Interviewer: The target is a 2Fe-2S ferredoxin-type domain-containing protein from Rhizobiaceae: MTKIFVTDPAGRETALEAENGELLMKVLRTAGLGIKGSCEGALSCGSCHVHIDPATNDLLEPPAEDEIDMIDLADGAISTSRFSCQIRISPTLDGLRLSIPA

The starting nanobody, numbered sequentially rather than by an antibody scheme, is: EVQLVESGGRLVRTGGSLRLSCAASGFPSSKYLMGWFRQAPGKEREVVAAISRSGDLTWHADFVKGRFTISRDNAKNTVYLQMNSLKPEDTAVYYCAALDRNNFRREENYKYWGQGTQVTVSS

The predicted pose of the binder on its target:
């Protein structure tokens, strides 16, 4: 189990215990946070979009080329934007902080 | 040094076609999302189309959708805008630009700009 912190669009932070090996998208969906529509593990436009807290961004491997291309076209993207369908929970992500874009 | 040079703009009749080119030099343009913008007289510059670094993903503004197609050839450091079914409303100076920061729809997030090429569509 890995502990992550998620801030919803209203600004409320929730601590989640996430099972290692799960997609971050699925963890968020199960928690009722920020998942809307077609999140199937493919790069889908905007529905998996999260902002990673800069203080914890170094816990993540850099995004793959395909993810970068999608981020460039995502509405509301910032320098620490990621797609949660591209992140698998592992112990190295313990303490990851992120927010759901409005 | 760093340059983006647009070409291909000219006078055409309504319903006509044009292909614009944007040649990049002095930087690795394949590492940038590229956009086409246009500015009609008395109007603000607006994004027309954008293409991902690889060229695999594109976006087109609703007012050109189905008529304009952005593409790129990274081996030539060149971006294209194919413009079909042209209307007088498409009359503008067309610019290409390289994205610097996120939010590709906002011109302030682009750092390299061409000087523009004039497209004029007559009745």
């Amino acid at each position: 189990m890995t502990k992550i912190f998620v801030t919803d669009p209203a600004g409320r932070e929730t601590a989640l215990e996430a099972e290692n090996g799960e997609l971050l998208m699925k963890v968020l969906r199960t928690a009722g946070l920020g998942i809307k529509g077609s999140c199937e593990g493919a790069l889908s436009c905007g529905s998996c979009h999260v902002h990673i807290d800069p203080a914890t961004n170094d816990l993540l491997e850099p995004p793959a080329e395909d993810e970068i291309d999608m981020i460039d076209l995502a509405d509301g993207a910032i320098s620490t934007s990621r797609f949660s369908c591209q992140i698998r929970i592992s112990p190295t992500l313990d303490g990851l902080r992120l927010s759901i874009p409005a | 040094e760093v340059q983006l040079v647009e070409s291909g703009g000219r006078l055409v009749r309504t319903g006509g076609s044009l292909r614009l080119s944007c040649a990049a030099s002095g930087f690795p343009s394949s590492k940038y999302l590229m956009g086409w913008f246009r500015q009609a007289p008395g109007k603000e510059r607006e994004v027309v189309a954008a293409i991902s670094r690889s060229g695999d993903l594109t976006w087109h503004a609703d007012f050109v959708k189905g008529r304009f197609t952005i593409s790129r050839d990274n081996a030539k450091n060149t971006v294209y805008l194919q413009m079909n079914s042209l209307k007088p409303e498409d009359t503008a100076v067309y610019y290409c630009a390289a994205l610097d920061r996120n939010n590709f729809r906002r011109e302030e997030n682009y750092k390299y700009w061409g000087q523009g090429t004039q497209v004029t569509v007559s009745s």

Designer: Every structure and binding outcome here is predicted, and none is measured.

Interviewer: What happens when the binder's arginine 53 changes to tryptophan in CDR2, and asparagine 102 to threonine in CDR3?

Designer: The pair is predicted to weaken binding greatly. Arg53 forms salt bridges with Glu65 and Asp69 on an acidic target helix, which neutral tryptophan cannot do. Asn102 hydrogen-bonds to the backbone of target Ser79. The mutant has no reliable pose, and either change could be responsible.

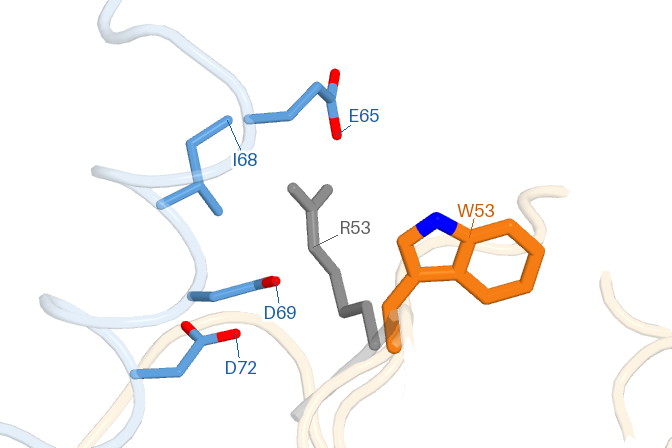
Arginine 53 (gray) to tryptophan (orange), overlaid on the earlier pose, with target Glu65, Ile68, Asp69 and Asp72 in blue. In every panel, a dashed line is a polar contact in that particular model; some don't hold up in repeat predictions, and the text doesn't count them.

Interviewer: And leucine 33 to isoleucine, in CDR1?

Designer: It scores far below the starting design, which remains the incumbent. Leu33 rests against target Asp72 and Leu73, while the mutant finds no convincing placement. Moving the side chain's branch nearer the backbone may spoil that fit.

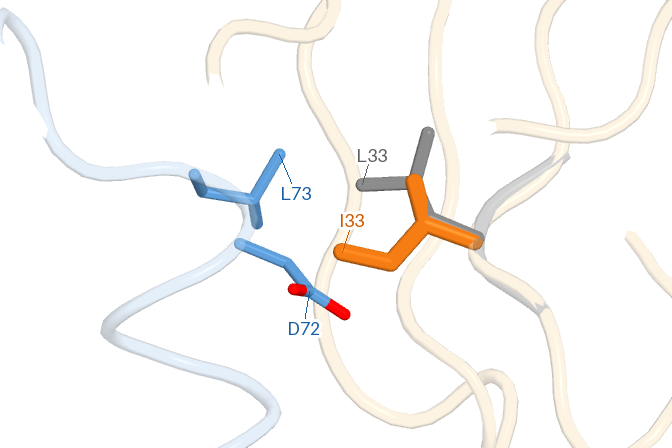
Leucine 33 to isoleucine, overlaid on the earlier pose beside target Asp72 and Leu73.

Interviewer: What about arginine 53 to histidine alone?

Designer: That is predicted to be strongly deleterious, with no dependable pose. Histidine is shorter and mostly uncharged, so it probably cannot replace arginine's pairing with the target's acids or its packing against target Ile68.

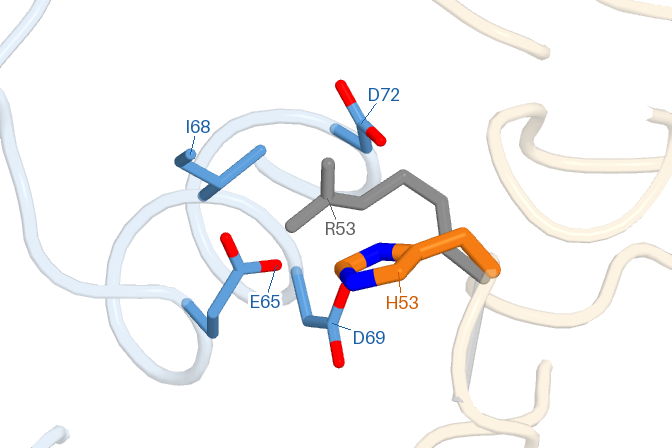
Arginine 53 to histidine, overlaid near target Glu65, Ile68, Asp69 and Asp72.

Interviewer: Suppose leucine 33 to isoleucine comes with leucine 57 to alanine, in CDR2.

Designer: The mutant is expected to be a much weaker binder. Leu57 covers target Asp69, Met70 and Leu73, and alanine offers less surface. However, no clear pose emerges, and Ile33 is damaging enough alone to hide any effect of alanine.

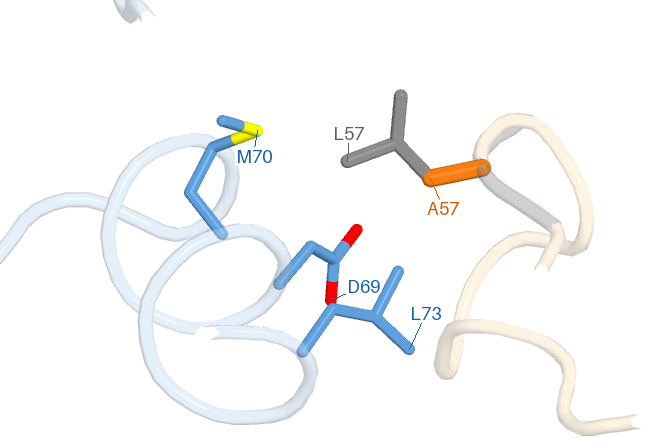
Leucine 57 to alanine, overlaid near target Asp69, Met70 and Leu73.

Interviewer: How do aspartate 56 to arginine and leucine 57 to tryptophan fare?

Designer: Together they are predicted to strengthen binding, and this mutant becomes the incumbent. Asp56 has no lasting contact, whereas Arg56 forms a salt bridge with target Asp66, a charge reversal that plausibly suits the acidic helix. Trp57 keeps target Asp69 and Met70 and trades Leu73 for Ser44. The binder's Ser52 and Ser54 also gain hydrogen bonds to target Asp69. Neither change can be credited separately.

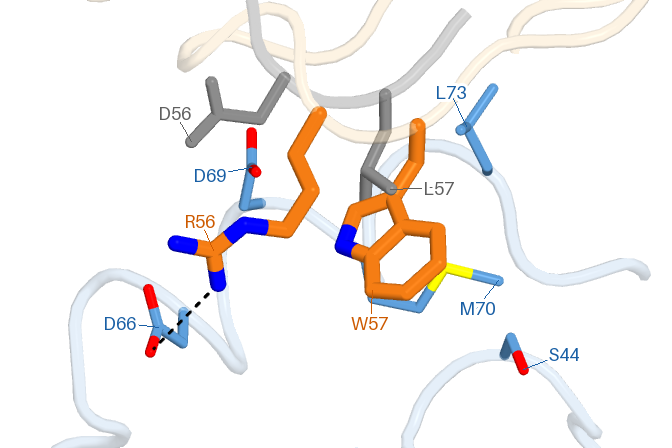
Aspartate 56 to arginine and leucine 57 to tryptophan, with target Ser44, Asp66, Asp69, Met70 and Leu73.

Interviewer: On that background, what does arginine 53 to serine do?

Designer: It is predicted to weaken binding sharply. In the incumbent, Arg53 lies against target Ile68, makes a backbone hydrogen bond with Asp69 and now pairs its charge with Asp72. Serine lacks both reach and charge, which may be why its pose is uncertain.

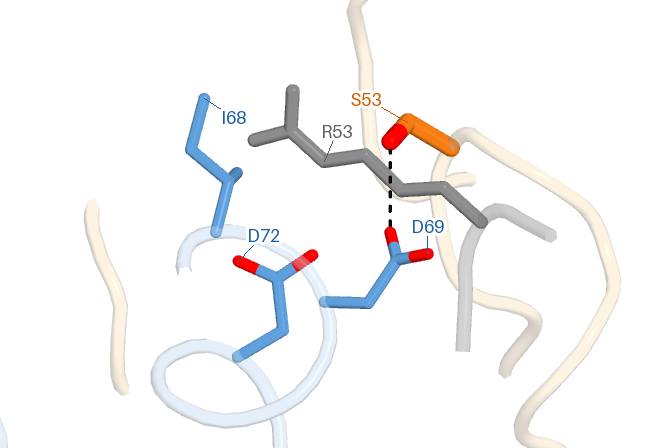
Arginine 53 to serine, with target Ile68, Asp69 and Asp72.

Interviewer: And serine 54 to glycine in CDR2, with arginine 105 to isoleucine in CDR3?

Designer: This mutant scores far below the incumbent. Ser54's hydrogen bonds to target Asp69 give way to a backbone bond from Gly54 to target Asp72, and Ile105 loses arginine's salt bridge with target Asp75. The binder shifts, and its Ser52 lets go of target Asp69. Arg53 regains its original salt bridges, apparently without making up the loss.

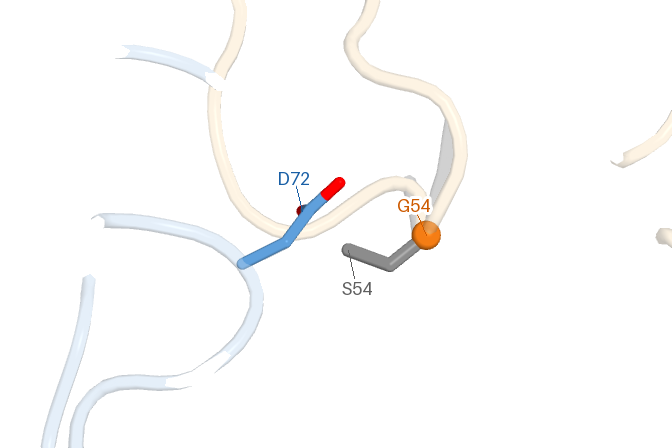
Serine 54 to glycine near target Asp72, with the old binder overlaid on the new pose.

Interviewer: What of arginine 53 to threonine?

Designer: A much weaker binder is expected, and no trustworthy pose appears. Like serine, threonine offers a hydroxyl close to the backbone, seemingly a poor substitute for a long, charged side chain reaching target Asp72.

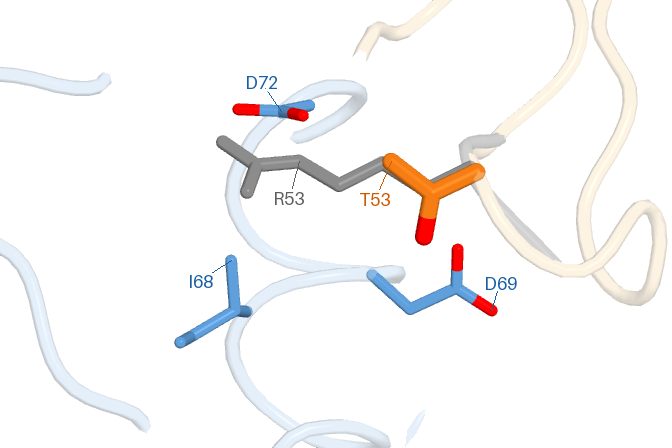
Arginine 53 to threonine, overlaid near target Ile68, Asp69 and Asp72.

Interviewer: Take leucine 33 to methionine with asparagine 103 to valine, in CDR3.

Designer: The combination is predicted to be highly deleterious, and its placement is unresolved. Flexible methionine may fit target Asp72 and Leu73 less snugly than leucine. Asn103 only grazes target Ala77, but valine could alter the shape of CDR3, so the cause stays open.

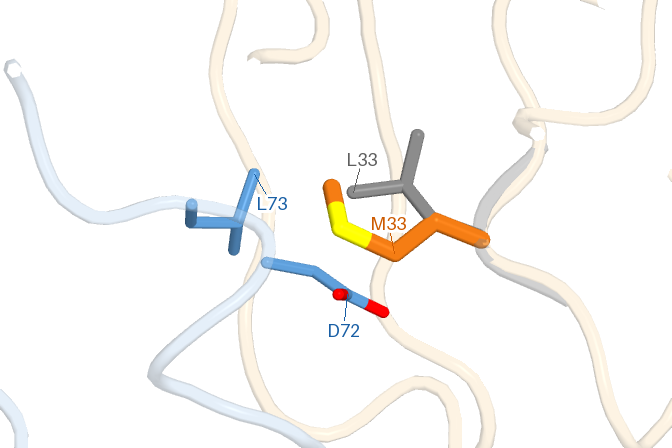
Leucine 33 to methionine, overlaid near target Asp72 and Leu73.

Interviewer: How about asparagine 102 to tyrosine?

Designer: That is predicted to be neutral, so the incumbent stays. Asn102 touches target Ala77 and Ile78 and bonds to the Ser79 backbone. Tyrosine loses the bond but lies against all of these, plus target Ile71 and Asp72. The wider packing may simply offset the loss.

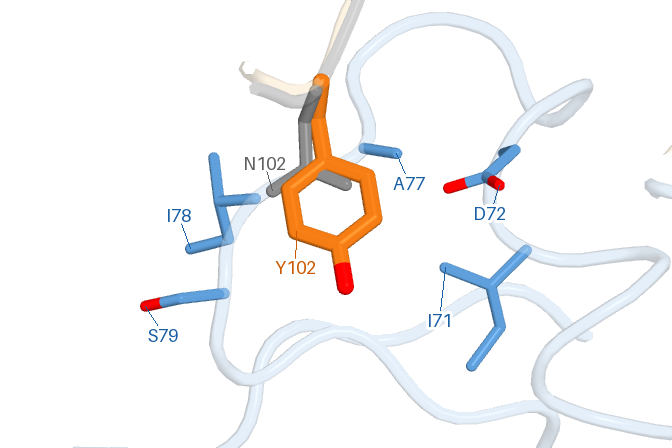
Asparagine 102 to tyrosine, with target Ile71, Asp72, Ala77, Ile78 and Ser79.

Interviewer: And serine 52 to leucine, in CDR2?

Designer: It scores far below the incumbent, without a settled pose. Ser52 sits against target Asp69 and hydrogen-bonds to it. Leucine removes the hydroxyl and probably crowds that carboxylate with nonpolar bulk.

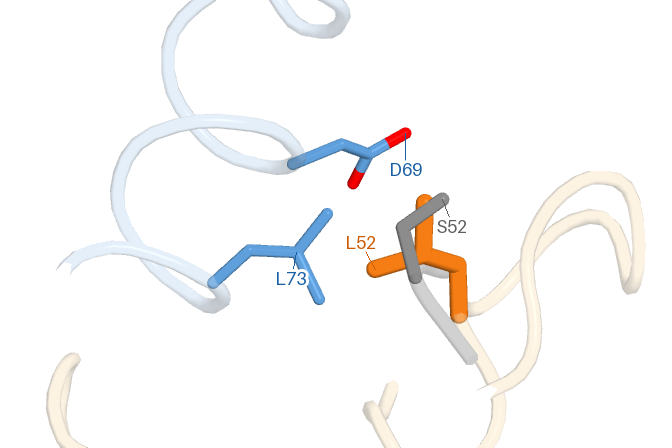
Serine 52 to leucine, with target Asp69 and Leu73.

Interviewer: What follows from arginine 53 to histidine plus arginine 105 to histidine?

Designer: Binding is predicted to weaken greatly. These arginines pair with target Asp72 and Asp75 respectively, and histidine is unlikely to sustain either salt bridge. There is no reliable pose, as with His53 alone earlier, so this says little about position 105.

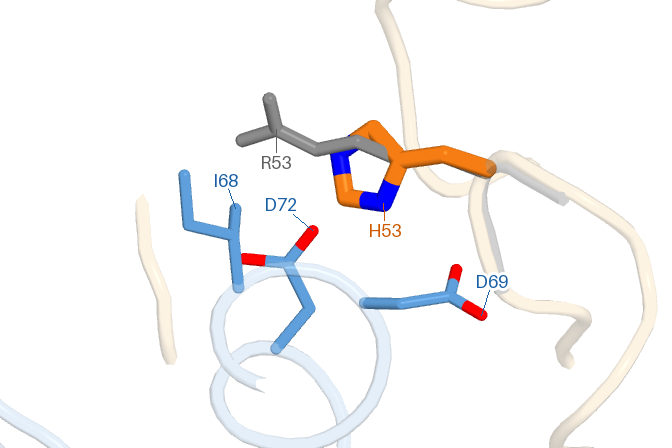
Arginine 53 to histidine, overlaid near target Ile68, Asp69 and Asp72.

Interviewer: Consider leucine 33 to lysine with arginine 53 to asparagine.

Designer: This is expected to be a far weaker binder, with no well-defined complex. Lysine puts a charge where leucine meets the target's nonpolar Leu73, while asparagine removes the charge facing target Asp72. Keeping the same net charge appears insufficient when its location changes.

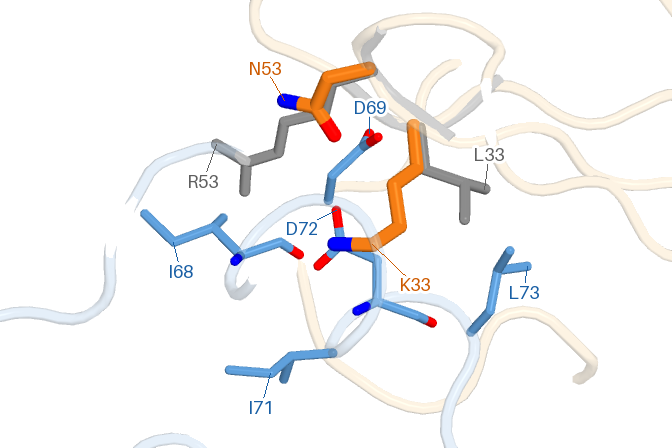
Leucine 33 to lysine and arginine 53 to asparagine, overlaid near target Ile68, Asp69, Asp72 and Leu73.

Interviewer: And arginine 53 to isoleucine with asparagine 102 to threonine?

Designer: They are predicted to be strongly deleterious. Isoleucine cannot form the salt bridge to target Asp72, and threonine may miss asparagine's bond to target Ser79. Without a credible pose, both explanations remain inferences.

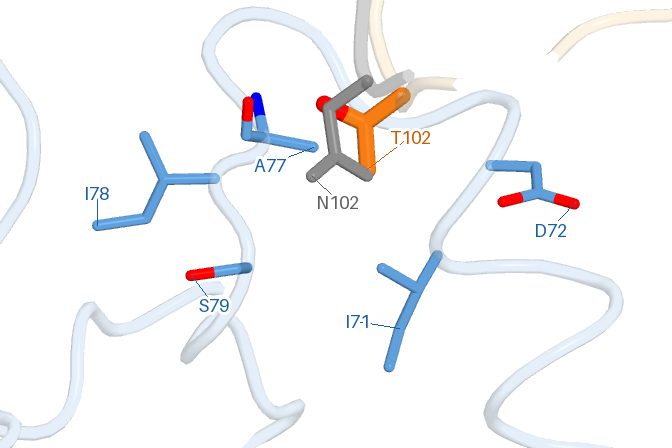
Asparagine 102 to threonine, overlaid near target Ala77, Ile78 and Ser79.

Interviewer: What about leucine 33 to valine and asparagine 102 to tryptophan?

Designer: The mutant scores below the incumbent. The shorter Val33 keeps target Asp72 but loses Leu73. Trp102 lies along target Ala77, Ile78 and Ser79 without asparagine's hydrogen bond. The binder's Arg53 and Leu99 also lose their packing on target Ile68 and Asp72 respectively, suggesting a looser fit overall.

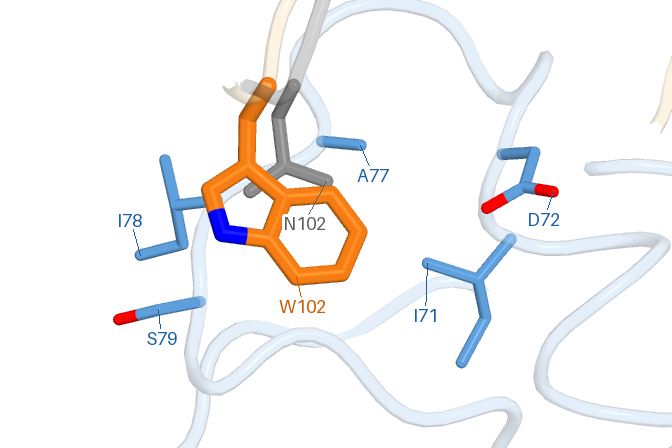
Asparagine 102 to tryptophan, with target Ala77, Ile78 and Ser79.

Interviewer: How does asparagine 102 to glycine compare?

Designer: It is predicted to be beneficial and is carried forward. Gly102 gives up the hydrogen bond and only brushes the target. Its neighbour Arg101, however, gains a salt bridge to target Asp72, packing against Ser79 and a hydrogen bond to the Ser81 backbone. Glycine may supply the room or flexibility for this, outweighing some lost packing by the binder's Trp57 and Leu99.

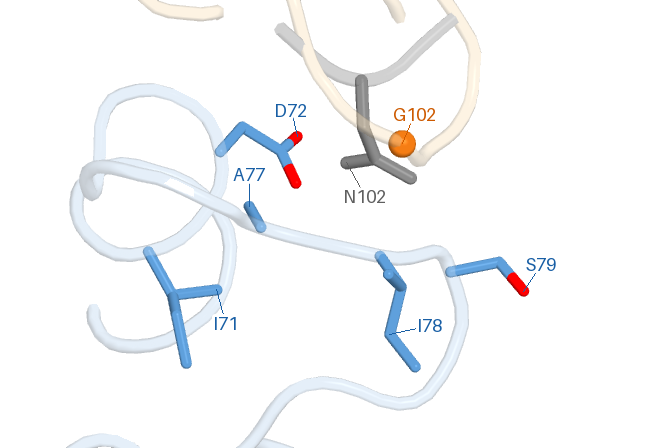
Asparagine 102 to glycine, with target Asp72, Ala77, Ile78 and Ser79.

Interviewer: And tryptophan 57 to serine with threonine 58 to serine, both in CDR2?

Designer: This mutant scores above the incumbent and replaces it. Ser57 gives up tryptophan's packing on target Asp69 and Met70 and just skims Leu73, as position 58 does before and after. Those contacts do not explain the gain. It may arise elsewhere: the binder's Lys31 gains a salt bridge with target Glu65, and its Ser52 and Arg53 find new packing on the helix. There are losses too, including Leu33's contact with target Leu73 and Arg101's salt bridge.

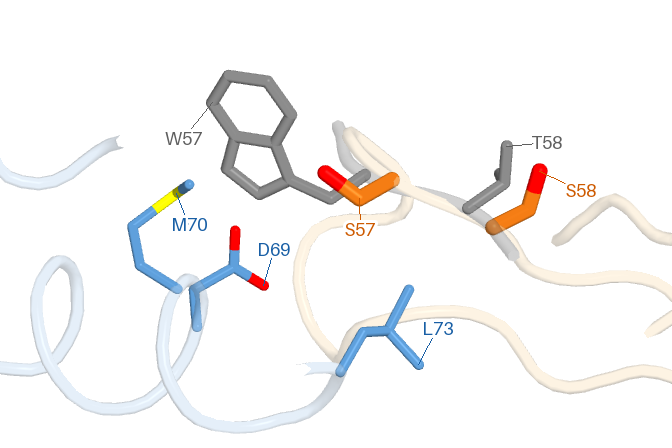
Tryptophan 57 to serine and threonine 58 to serine, with target Asp69, Met70 and Leu73.

Interviewer: What do leucine 33 to isoleucine and glycine 102 to alanine do here?

Designer: They are predicted to weaken binding substantially. Ile33 still meets target Asp72, while Ala102 keeps only a faint touch on target Ala77. The binder loses Lys31's salt bridge and Arg53's contacts with target Asp69. Small differences in shape seem to spread across the interface, though the two changes cannot be separated here.

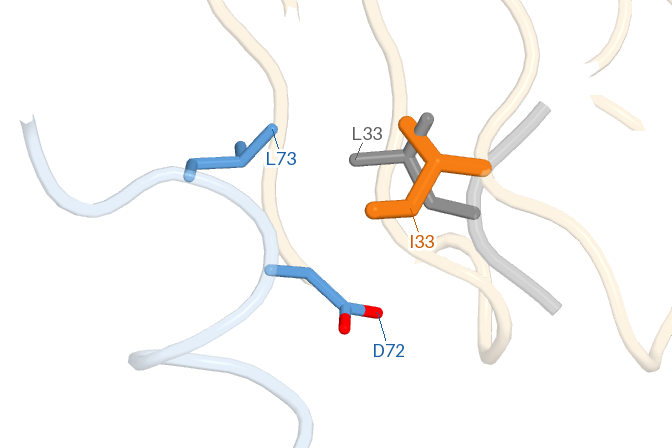
Leucine 33 to isoleucine, with target Asp72 and Leu73.

Interviewer: And serine 54 to histidine with arginine 101 to serine?

Designer: A much weaker binder is expected. His54 keeps the hydrogen bonds to target Asp69 and adds packing there and on Glu65. Ser101 still touches target Ser79 but loses arginine's bonds to the Ser79 and Ser81 backbone, probably for lack of reach. Lys31's salt bridge and Arg53's hold on target Asp69 also go, and a new bridge from Arg56 to target Glu65 apparently cannot compensate.

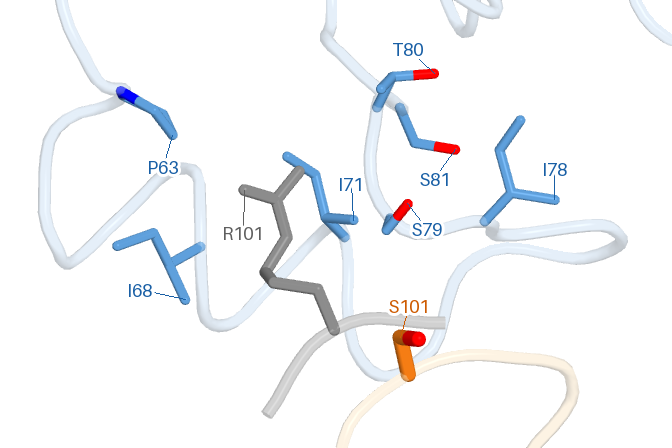
Arginine 101 to serine, with target Ile78, Ser79, Thr80 and Ser81.

Interviewer: Which design ranks highest overall?

Designer: The one carrying aspartate 56 to arginine, leucine 57 to serine, threonine 58 to serine and asparagine 102 to glycine. It is expected to be a far stronger binder than the start, and its interface is confidently predicted: EVQLVESGGRLVRTGGSLRLSCAASGFPSSKYLMGWFRQAPGKEREVVAAISRSGRSSWHADFVKGRFTISRDNAKNTVYLQMNSLKPEDTAVYYCAALDRGNFRREENYKYWGQGTQVTVSS

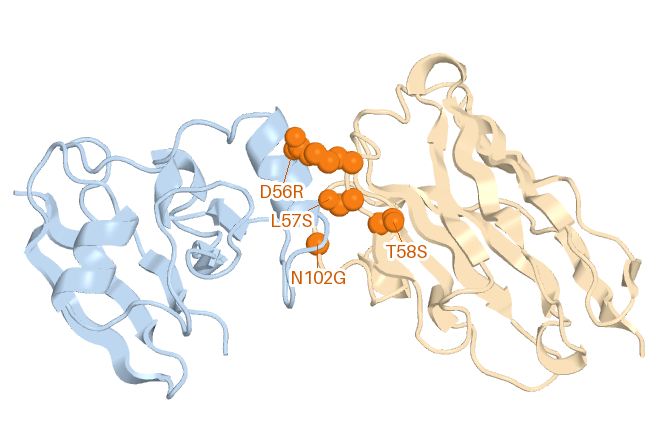
The whole final complex, with the target pale blue, the binder pale orange and side chains that differ from the start as orange spheres.

Interviewer: What does this target want from a binder?

Designer: The predictions favor positive charges and small hydrogen-bonding groups along its acidic helix. The binder's Lys31, Arg53 and Arg56 end up paired with target Glu65, Asp72 and Asp69 respectively, while its Ser52 and Ser54 bond to that same Asp69. The case for Arg53 is clearest, since every mutant replacing it scores far lower. Leucine is favored at binder position 33, and the binder's aromatic Trp59 and Phe104 cover target Leu73.

At the target loop beyond the helix, the predictions favor a long Arg101 bonding to the backbone, with glycine beside it, while the binder's Asn103 pairs backbone to backbone with target Ala77. They disfavor short or uncharged residues at 53, leucine's bulk at 52 and even the conservative isoleucine at 33. Extra bulk need not help: tyrosine at 102 is predicted to be neutral, and serines at 57 and 58 together score above tryptophan and threonine.